A minibinder against a Pseudomonas Apea-like HEPN domain protein

The binder covers a surface of helices, loops and a little strand on an Apea-like HEPN domain-containing protein from Pseudomonas. Aromatic and aliphatic side chains make up much of it, interspersed with charged ones.

Target sequence: MRGVELVTTLRWLSVDAPSGIYKIMPTVSIVVGRENIERYLPSDFDRFAGLIESTYFRSANHLVVCEVEDLDAWDGYQSADEILHVWLLYVEWILQDSWLIKDNCFICEIAYCRFERLGKVNWANNKLYAQASTTQGFRNAMVTFDRSELELWADKSILLRTRLHETGYRITTSVIDKVTTRFARFLNFVNISRCASSPAMKIAQMCSALESLFSTTTTELTHRLSERVSFFVGGTPEEMESNYQFMKKVYSVRSQVTHGAPVSKSLAGEISSLSERMLELQRLITFKILEDETAGVVVGGKDENIESYFRKCLFFGVH

Starting binder, 65 residues in three helices: MSEEQISIMQYVMLQSPFELSDKDFFKLLLEAYRIVLDNGDDHKKALKEVTKLLKDYGLEVEDVD

Here is the predicted structure of the unmutated complex.
Amino acid sequence: MRGVELVTTLRWLSVDAPSGIYKIMPTVSIVVGRENIERYLPSDFDRFAGLIESTYFRSANHLVVCEVEDLDAWDGYQSADEILHVWLLYVEWILQDSWLIKDNCFICEIAYCRFERLGKVNWANNKLYAQASTTQGFRNAMVTFDRSELELWADKSILLRTRLHETGYRITTSVIDKVTTRFARFLNFVNISRCASSPAMKIAQMCSALESLFSTTTTELTHRLSERVSFFVGGTPEEMESNYQFMKKVYSVRSQVTHGAPVSKSLAGEISSLSERMLELQRLITFKILEDETAGVVVGGKDENIESYFRKCLFFGVH
Amino acid sequence: MSEEQISIMQYVMLQSPFELSDKDFFKLLLEAYRIVLDNGDDHKKALKEVTKLLKDYGLEVEDVD
């Protein structure tokens, strides 16, 4: 092989799909099947990684591979370590989209980079300190993606980034300021919730995600947000009432847990169930933003547009 | 990398990788990474230099004030 290759395998992901190479984003693929996996693990990998790690990778259910070929003419000044770090930032950002398919705690624990140019090969590795947990707080839950789920992950990853680009994702003179789009802030809070240590903290972060999308004042009213979430998701009147009452319950529970008091086992179980349903609700909201042009434009617009949208829902019904 | 530096890299990664070849996208990411590291805590300068880099690759982006 000539060029650059990053290889890793995701903990807690099991792929149940035909042998093949499934592109997720440009340069990034999921590799399934022994023949395909062995193609990306040459014999010099064994010498660099050692017996334990090479056996682990060769017996893995899948690989995540980033590759670019034919770099002999490129005279850039980079090392395998720098290449590894850049692509890990990209892979980790793509990995954050996996909740769009279903709840998971996928992590990239260790990755290897092979850089070949002008017949010279260099290797690097890095261990990652990423932490993720399911909505229930499990850090070790095995989740299976089949072929259609891999294809959906690719489709949603592309659509998500296309939508973010189209909504005018911007960085002002203050890189860290909070002037990014409502949708970008929403996704950031969802990602923070994935990394939060408990279902209670996940609920708090997911509430902040919804506030980023739908709040237009500094005086947050539980009723107003609960109405907006219910209208935006839509459905039958019964489904809308259920989502409204669910949001009211979430805010009541959030208020109880933010006081630092011990949480009973009964409340802990309830919080875990609320956390799971919150992520499902945020998935529905995200799909509407990605797939409905009107919804995407509204959340990307000014506060006046959001106010007008929800006032119309109140008077004319949900569409 | 700091949260600010990661945010700049994500901004670069968002600039339509579908508009560039895999090689050009790869080169763009590595050049941006070097710019971000070399500027350290001067995130405004890093963002200005990264924005110029994106324009040099033919990508449509707004100027940084």
């Amino acid at each position: 092989m000539r060029g650059v290759e990053l290889v890793t395998t995701l903990r807690w992901l099991s792929v149940d799909a035909p042998s093949g190479i499934y592109k997720i984003m440009p340069t990034v693929s999921i590799v399934v099947g022994r023949e395909n996996i062995e193609r990306y693990l040459p014999s010099d990998f064994d010498r660099f990684a050692g017996l334990i790690e090479s056996t682990y990778f060769r017996s893995a259910n899948h690989l995540v591979v980033c590759e670019v070929e034919d770099l002999d003419a490129w005279d850039g000044y980079q090392s395998a370590d720098e290449i590894l770090h850049v692509w890990l930032l990209y892979v980790e950002w793509i990995l954050q989209d996996s909740w769009l398919i279903k709840d998971n705690c996928f992590i990239c624990e260790i990755a290897y980079c092979r850089f070949e140019r002008l017949g010279k090969v260099n290797w690097a590795n890095n261990k990652l300190y990423a932490q993720a947990s399911t909505t229930q707080g499990f850090r070790n839950a095995m989740v299976t993606f089949d072929r259609s789920e891999l294809e959906l992950w690719a489709d949603k990853s592309i659509l998500l980034r296309t939508r973010l680009h189209e909504t005018g994702y911007r960085i002002t003179t203050s890189v860290i300021d909070k002037v990014t789009t409502r949708f970008a802030r929403f996704l950031n809070f969802v990602n923070i919730s994935r990394c939060a240590s408990s279902p209670a903290m996940k609920i708090a972060q997911m509430c902040s995600a919804l506030e980023s999308l739908f709040s237009t004042t500094t005086t947050e009213l539980t009723h107003r947000l609960s109405e907006r979430v219910s209208f935006f998701v839509g459905g039958t009147p019964e489904e809308m009432e259920s989502n409204y009452q669910f949001m009211k319950k979430v805010y009541s529970v959030r208020s109880q847990v933010t006081h630092g008091a011990p949480v009973s086992k009964s409340l802990a179980g309830e919080i875990s169930s609320l956390s799971e349903r919150m992520l499902e609700l945020q998935r529905l909201i995200t799909f509407k933003i990605l797939e409905d042009e009107t919804a995407g434009v509204v959340v990307g617009g000014k506060d006046e547009n959001i106010e007008s949208y929800f006032r119309k829902c109140l008077f004319f019904g949900v569409h | 990398m700091s949260e600010e530096q990661i945010s700049i890299m994500q901004y670069v990664m968002l600039q339509s990788p579908f508009e560039l070849s895999d090689k050009d996208f790869f080169k763009l990411l590595l050049e941006a990474y070097r710019i971000v590291l070399d500027n350290g805590d001067d995130h405004k300068k890093a963002l200005k230099e990264v924005t110029k880099l994106l324009k040099d690759y033919g990508l449509e982006v707004e100027d940084v004030d």

All structures and binding effects here come from computation, not experiment. Each mutant is made from the best design so far, the current lead. Mutated residues always belong to the binder, and their contact partners to the target.

We begin with p.Met9Leu/p.Tyr11Asn/p.Leu14Asn/p.Phe26Lys. In helix 1, Met9 touches target Leu89, Tyr11 meets Tyr169 and Ile171, and Leu14 lies against Trp93, Arg161, Leu164, His165 and Tyr169. In helix 2, Phe26 sits among target Val4, Val68, Leu71, Trp74, Ile83 and Trp87. Set against the start, the mutant's predicted binding is far inferior. It cannot be placed reliably on the target, plausibly because three hydrophobic contact residues turn polar or charged at once.

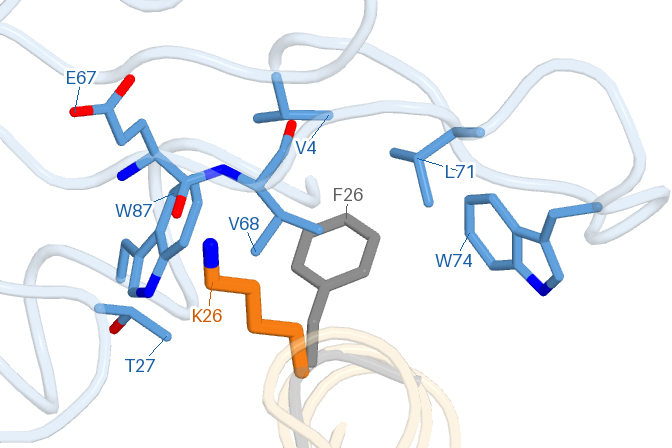
p.Phe26Lys laid onto the starting pose, with the old side chain gray, the new one orange, and target residues including Val68, Trp74 and Trp87 blue. Throughout, dashed lines are the polar contacts of just the one model drawn; some don't hold up in repeat predictions, and the text doesn't count them.

In p.Leu14Ala/p.Lys23Asn, the leucine changes along with a helix 2 lysine that forms a salt bridge to target Asp70. This mutant is predicted to engage the target about as strongly as the current lead. Ala14 only grazes its neighbours, while Asn23 touches Val68 and hydrogen-bonds to the Glu69 backbone. Either the lost contacts are dispensable or the new ones compensate.

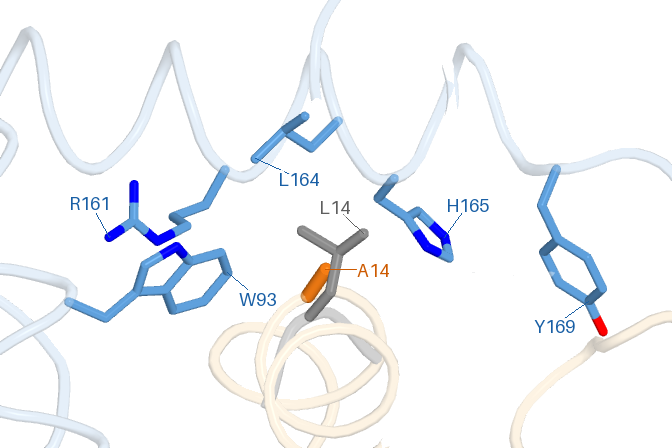
p.Leu14Ala beside target Trp93, Arg161, Leu164, His165 and Tyr169.

Now take p.Met13Val/p.Leu14Lys, where Met13 in helix 1 rests on target Leu89, Tyr90 and Trp93, sharing the tryptophan with Leu14. The prediction is sharply reduced binding. Val13 loses Leu89, and Lys14 keeps only Leu164 and Tyr169. Since alanine is tolerated at 14, I suspect the positive charge near target Arg161, the shorter branched residue at 13, or both.

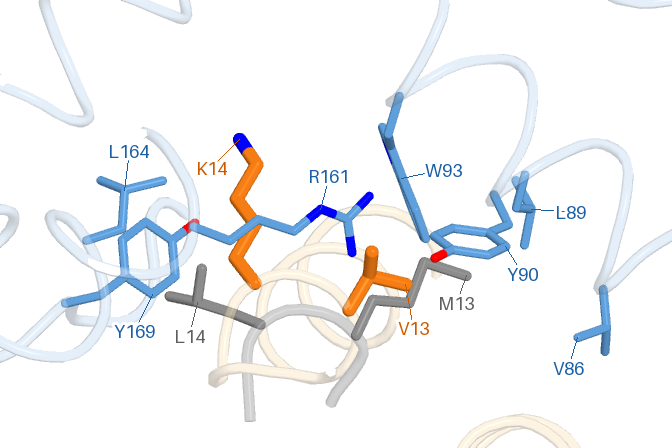
p.Met13Val/p.Leu14Lys with target residues including Leu89, Tyr90, Trp93 and Arg161.

The mutant p.Phe26Tyr/p.Tyr33Trp alters two helix 2 rings: Phe26 in its hydrophobic pocket, and Tyr33, which lies over target Glu82, His85 and Val86 and hydrogen-bonds to the histidine. Relative to the current lead, it seems to strongly disfavor the modelled complex. Tyr26 retains only Val68 and Trp87, and Trp33 keeps its neighbours without the hydrogen bond. The pocket may reject a hydroxyl, though the larger ring at 33 could also be responsible.

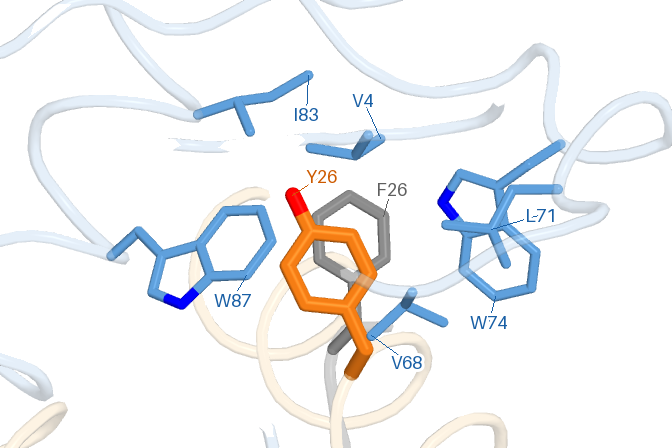
p.Phe26Tyr among target Val4, Val68, Leu71, Trp74, Ile83 and Trp87.

In p.Pro17Val/p.Asp65Gln, the helix 1 proline touches target Pro26, and the terminal aspartate just brushes Thr173. Against the current lead, predicted binding is superior, and both mutations are carried forward. Val17 reaches Tyr90 and Trp93 as well as Pro26, Gln65 settles on Thr173, and binder Gln10 gains a hydrogen bond to Trp93. Better coverage of the two target rings is a plausible cause.

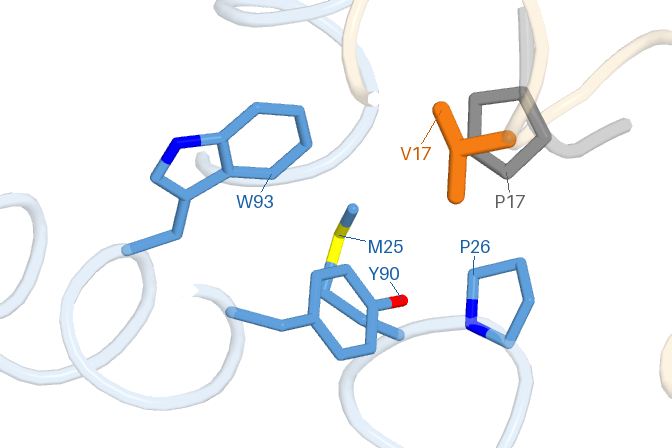
p.Pro17Val beside target Met25, Pro26, Tyr90 and Trp93.

Next, p.Leu54Met/p.Gln65Asp changes a helix 3 leucine with no lasting target contact and reverts the glutamine on Thr173. It is expected to bind about as strongly as the current lead. Met54 stays off the interface and Asp65 touches Thr173, which suggests that the preceding gain owes more to position 17.

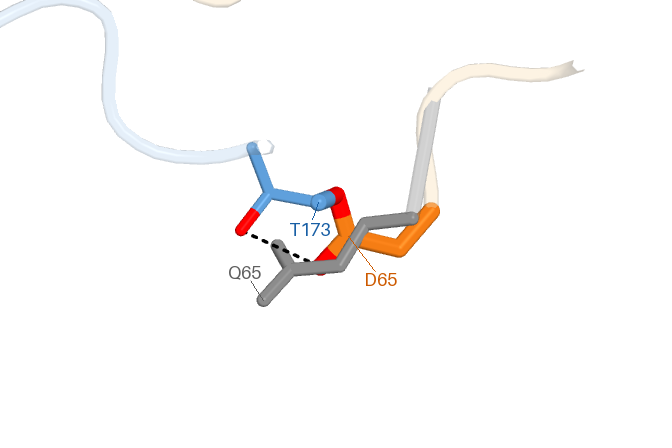
p.Gln65Asp next to target Thr173.

Consider p.Glu4Met/p.Ile8Leu/p.Val17Ala/p.Tyr33Lys. Early in helix 1, Glu4 has no stable partner and Ile8 touches target Ile171. Val17 covers the two rings, while Tyr33 now spans Glu82, His85, Val86 and Leu89. The prediction is much weaker binding. Met4 and Ala17 only skim the target, Leu8 loses contact, and Lys33 holds just His85, hydrogen bond included. Losing the tyrosine's broad packing may matter, but four mutations share the result.

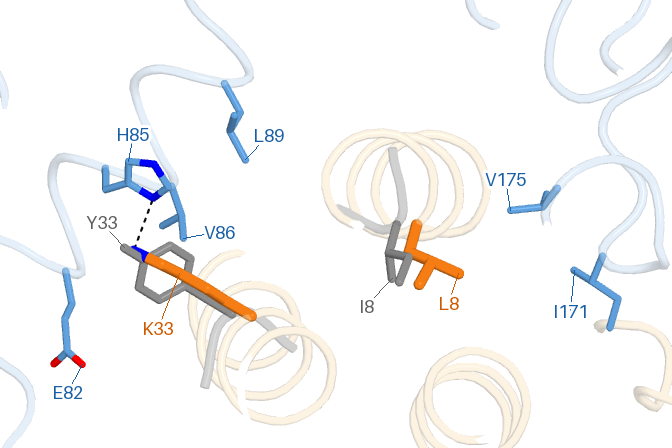
p.Ile8Leu/p.Tyr33Lys with target residues including Glu82, His85, Val86 and Ile171.

In p.Ser7Trp/p.Val17Ile/p.Phe26Met/p.Leu30Ile, Val17 and the pocket residue Phe26 change together with Ser7, which grazes target Ile171, and helix 2 Leu30, which meets Trp74, Gln78, Ile83 and Val86. Relative to the current lead, the set is predicted to disfavor complex formation. Trp7 lies on Tyr169 and Ile171, but Ile17 loses Trp93, Ile30 loses Gln78, and Met26 touches only Thr27 and Trp87. The added contact apparently cannot offset the poorer fit elsewhere.

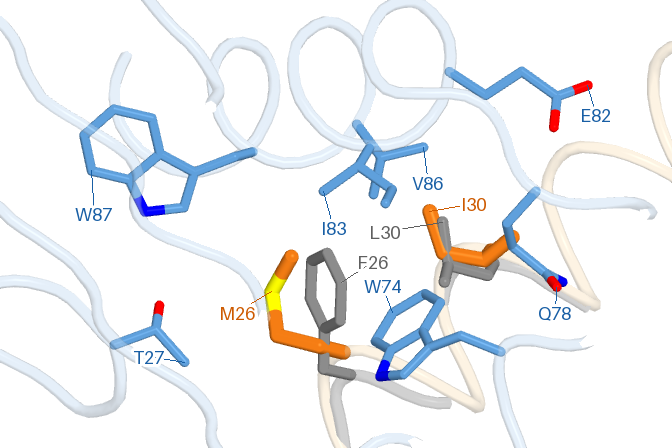
p.Phe26Met/p.Leu30Ile with target residues including Thr27, Trp74, Ile83 and Trp87.

The mutant p.Val17Ala/p.Phe18Val/p.His43Leu/p.Gln65Asp revisits the contacts at 17 and 65. It also replaces Phe18 in helix 1, which touches target Met25, Pro26, Ile158 and Arg161, and His43 in helix 3, which touches Val175. Its computed binding is indistinguishable from the current lead's. Val18 keeps only Ile158, Ala17 and Asp65 make glancing contact, and Leu43 has no regular partner. The contacts do not explain this tolerance. Perhaps removing proline from the helix matters more than adding valine.

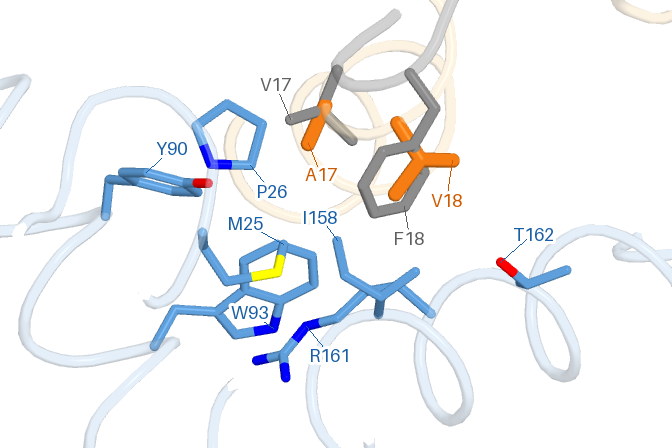
p.Val17Ala/p.Phe18Val with target residues including Met25, Pro26, Tyr90 and Ile158.

With p.Asp42Asn/p.Lys44Arg we move to the start of helix 3 and its preceding loop, where neither residue holds the target in the current lead. The mutant is predicted to bind about equally strongly. Neither replacement finds a lasting partner, which probably explains the indifference.

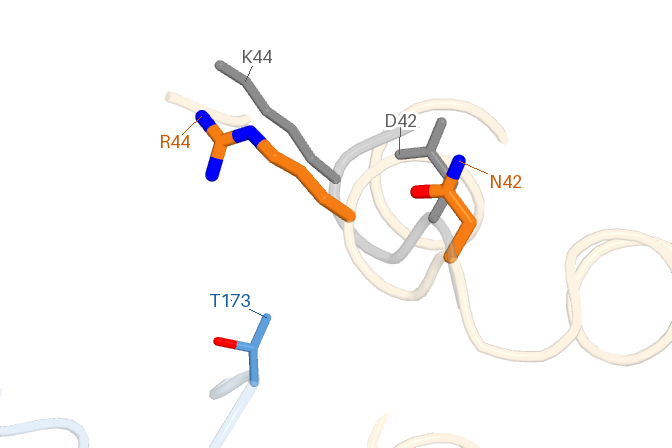
p.Asp42Asn/p.Lys44Arg shown with target Thr173.

Now look at p.Tyr11Phe/p.Tyr33Thr, with Tyr11 on target Ile171 and Tyr33 along the helix bearing His85. The predicted effect is reduced binding. Phe11 preserves the Ile171 contact, whereas Thr33 reaches only Val86 and loses the hydrogen bond. The small side chain at 33 is the likelier cause.

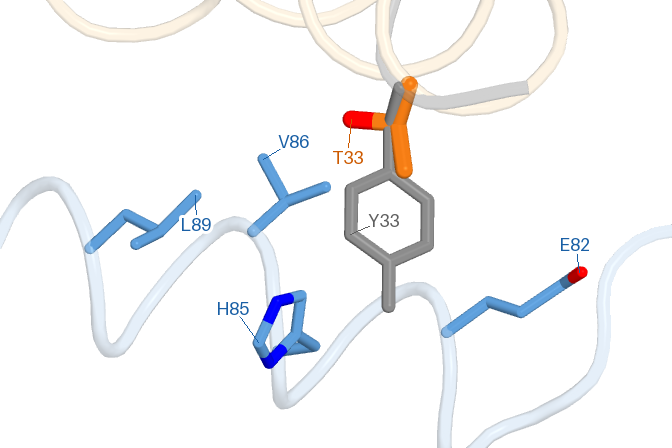
p.Tyr33Thr against target Glu82, His85, Val86 and Leu89.

In p.Phe26Leu/p.Lys44Arg, the phenylalanine currently contacts target Val68, Ile83, Val86 and Trp87, and the lysine is free. Relative to the current lead, modelled complex formation seems unaffected. Leu26 meets Val68, Trp74, Ile83 and Trp87, and Arg44 touches Ile176. The pocket apparently accepts a well-fitting aliphatic group in place of a ring.

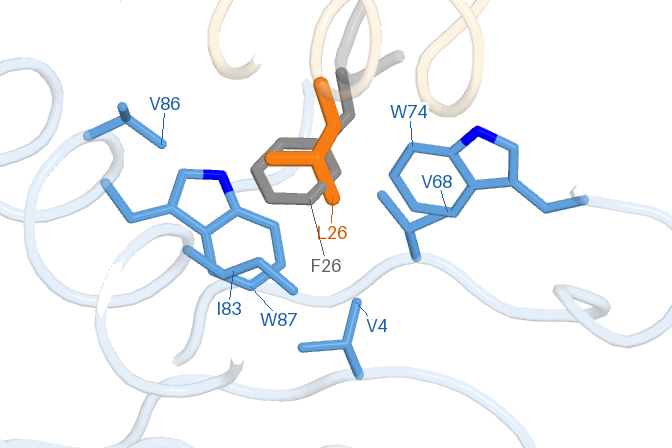
p.Phe26Leu among target residues including Val68, Trp74, Ile83 and Trp87.

The pair p.Asp22Lys/p.Tyr33Ile reverses a helix 2 charge beside target Thr27 and replaces the ring lying on His85. Set against the current lead, its predicted binding is far inferior. Lys22 still touches Thr27, but Ile33 keeps only His85 and Val86, without the hydrogen bond. Lost coverage at 33 again looks costly, although the charge reversal may contribute.

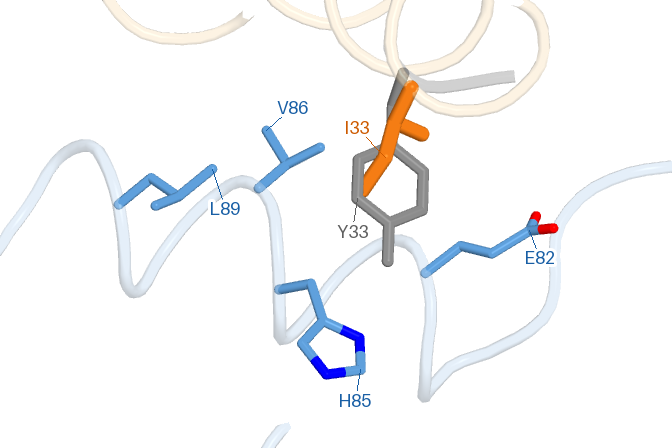
p.Tyr33Ile against target Glu82, His85, Val86 and Leu89.

In p.Leu14Val/p.Phe18Ile/p.Tyr33Phe/p.Arg34Leu, the first two residues share target Arg161, Tyr33 bonds to His85, and Arg34 forms a salt bridge with Glu82. The mutant is expected to engage the target about as strongly as the current lead. Val14 loses only Arg161, Ile18 keeps only that residue, and Leu34 touches Tyr77. Phe33 preserves the tyrosine's packing, suggesting that the ring matters more than its hydroxyl.

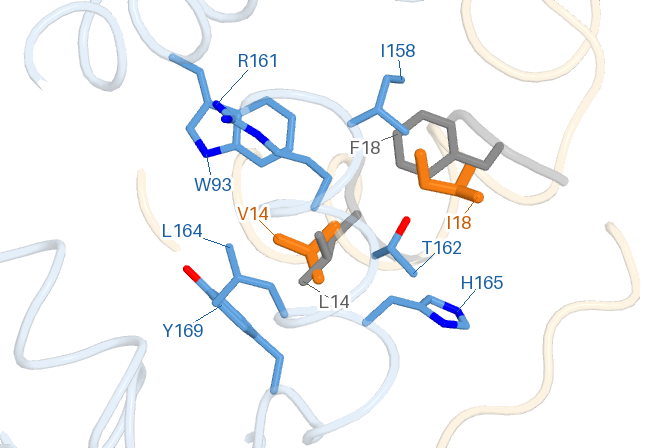
p.Leu14Val/p.Phe18Ile with target residues including Trp93, Ile158, Arg161 and Leu164.

Consider p.Phe18Leu/p.Glu19Val/p.Leu37Ile/p.Glu62Pro. Phe18 lies among target Met25, Pro26, Ile158 and Arg161, while Glu19 in helix 1, Leu37 in helix 2 and Glu62 in the tail lack stable partners in the current lead. The prediction is enhanced binding, and all four mutations are kept. Leu18 trades Met25 for Thr162, Val19 brushes His165, Pro62 rests on Arg170, and Ile37 stays off the interface. A better fit at 18 or a stiffer tail could explain the gain, but neither is tested alone.

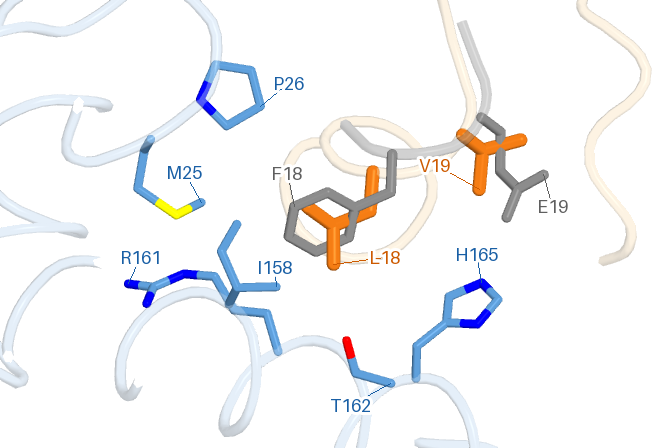
p.Phe18Leu/p.Glu19Val with target residues including Pro26, Ile158, Arg161, Thr162 and His165.

That mutant is the best overall. It differs from the start by p.Pro17Val/p.Phe18Leu/p.Glu19Val/p.Leu37Ile/p.Glu62Pro/p.Asp65Gln and is predicted to bind far better, with a confidently modelled interface.

Final binder: MSEEQISIMQYVMLQSVLVLSDKDFFKLLLEAYRIVIDNGDDHKKALKEVTKLLKDYGLEVPDVQ

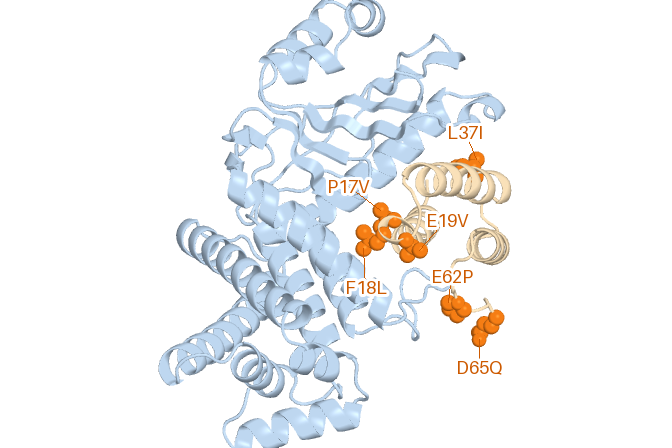
The final complex, with the target pale blue, the binder pale orange, and side chains that differ from the start as orange spheres.

The predictions favor a largely hydrophobic face built from binder helices 1 and 2, though every positional preference is inferred from combined mutations. On helix 1, they favor Met13 and Val17 over target Tyr90 and Trp93, with nonpolar residues at 14 and 18, where size seems flexible and the best design has leucines. At the edge, binder Tyr11 and Leu47 cover target Ile171, and Pro62 meets Arg170.

On helix 2, they favor phenylalanine or leucine at 26, in the pocket around target Val68, Ile83 and Trp87, and tyrosine or phenylalanine at 33, along target His85 and Val86. The salt bridges from binder positions 23 and 34 appear replaceable. The changes to avoid, all seen only in mutants predicted to bind worse, are chiefly lysine or asparagine at 14, valine at 13, lysine, tyrosine or methionine at 26, and lysine, threonine, isoleucine or tryptophan at 33.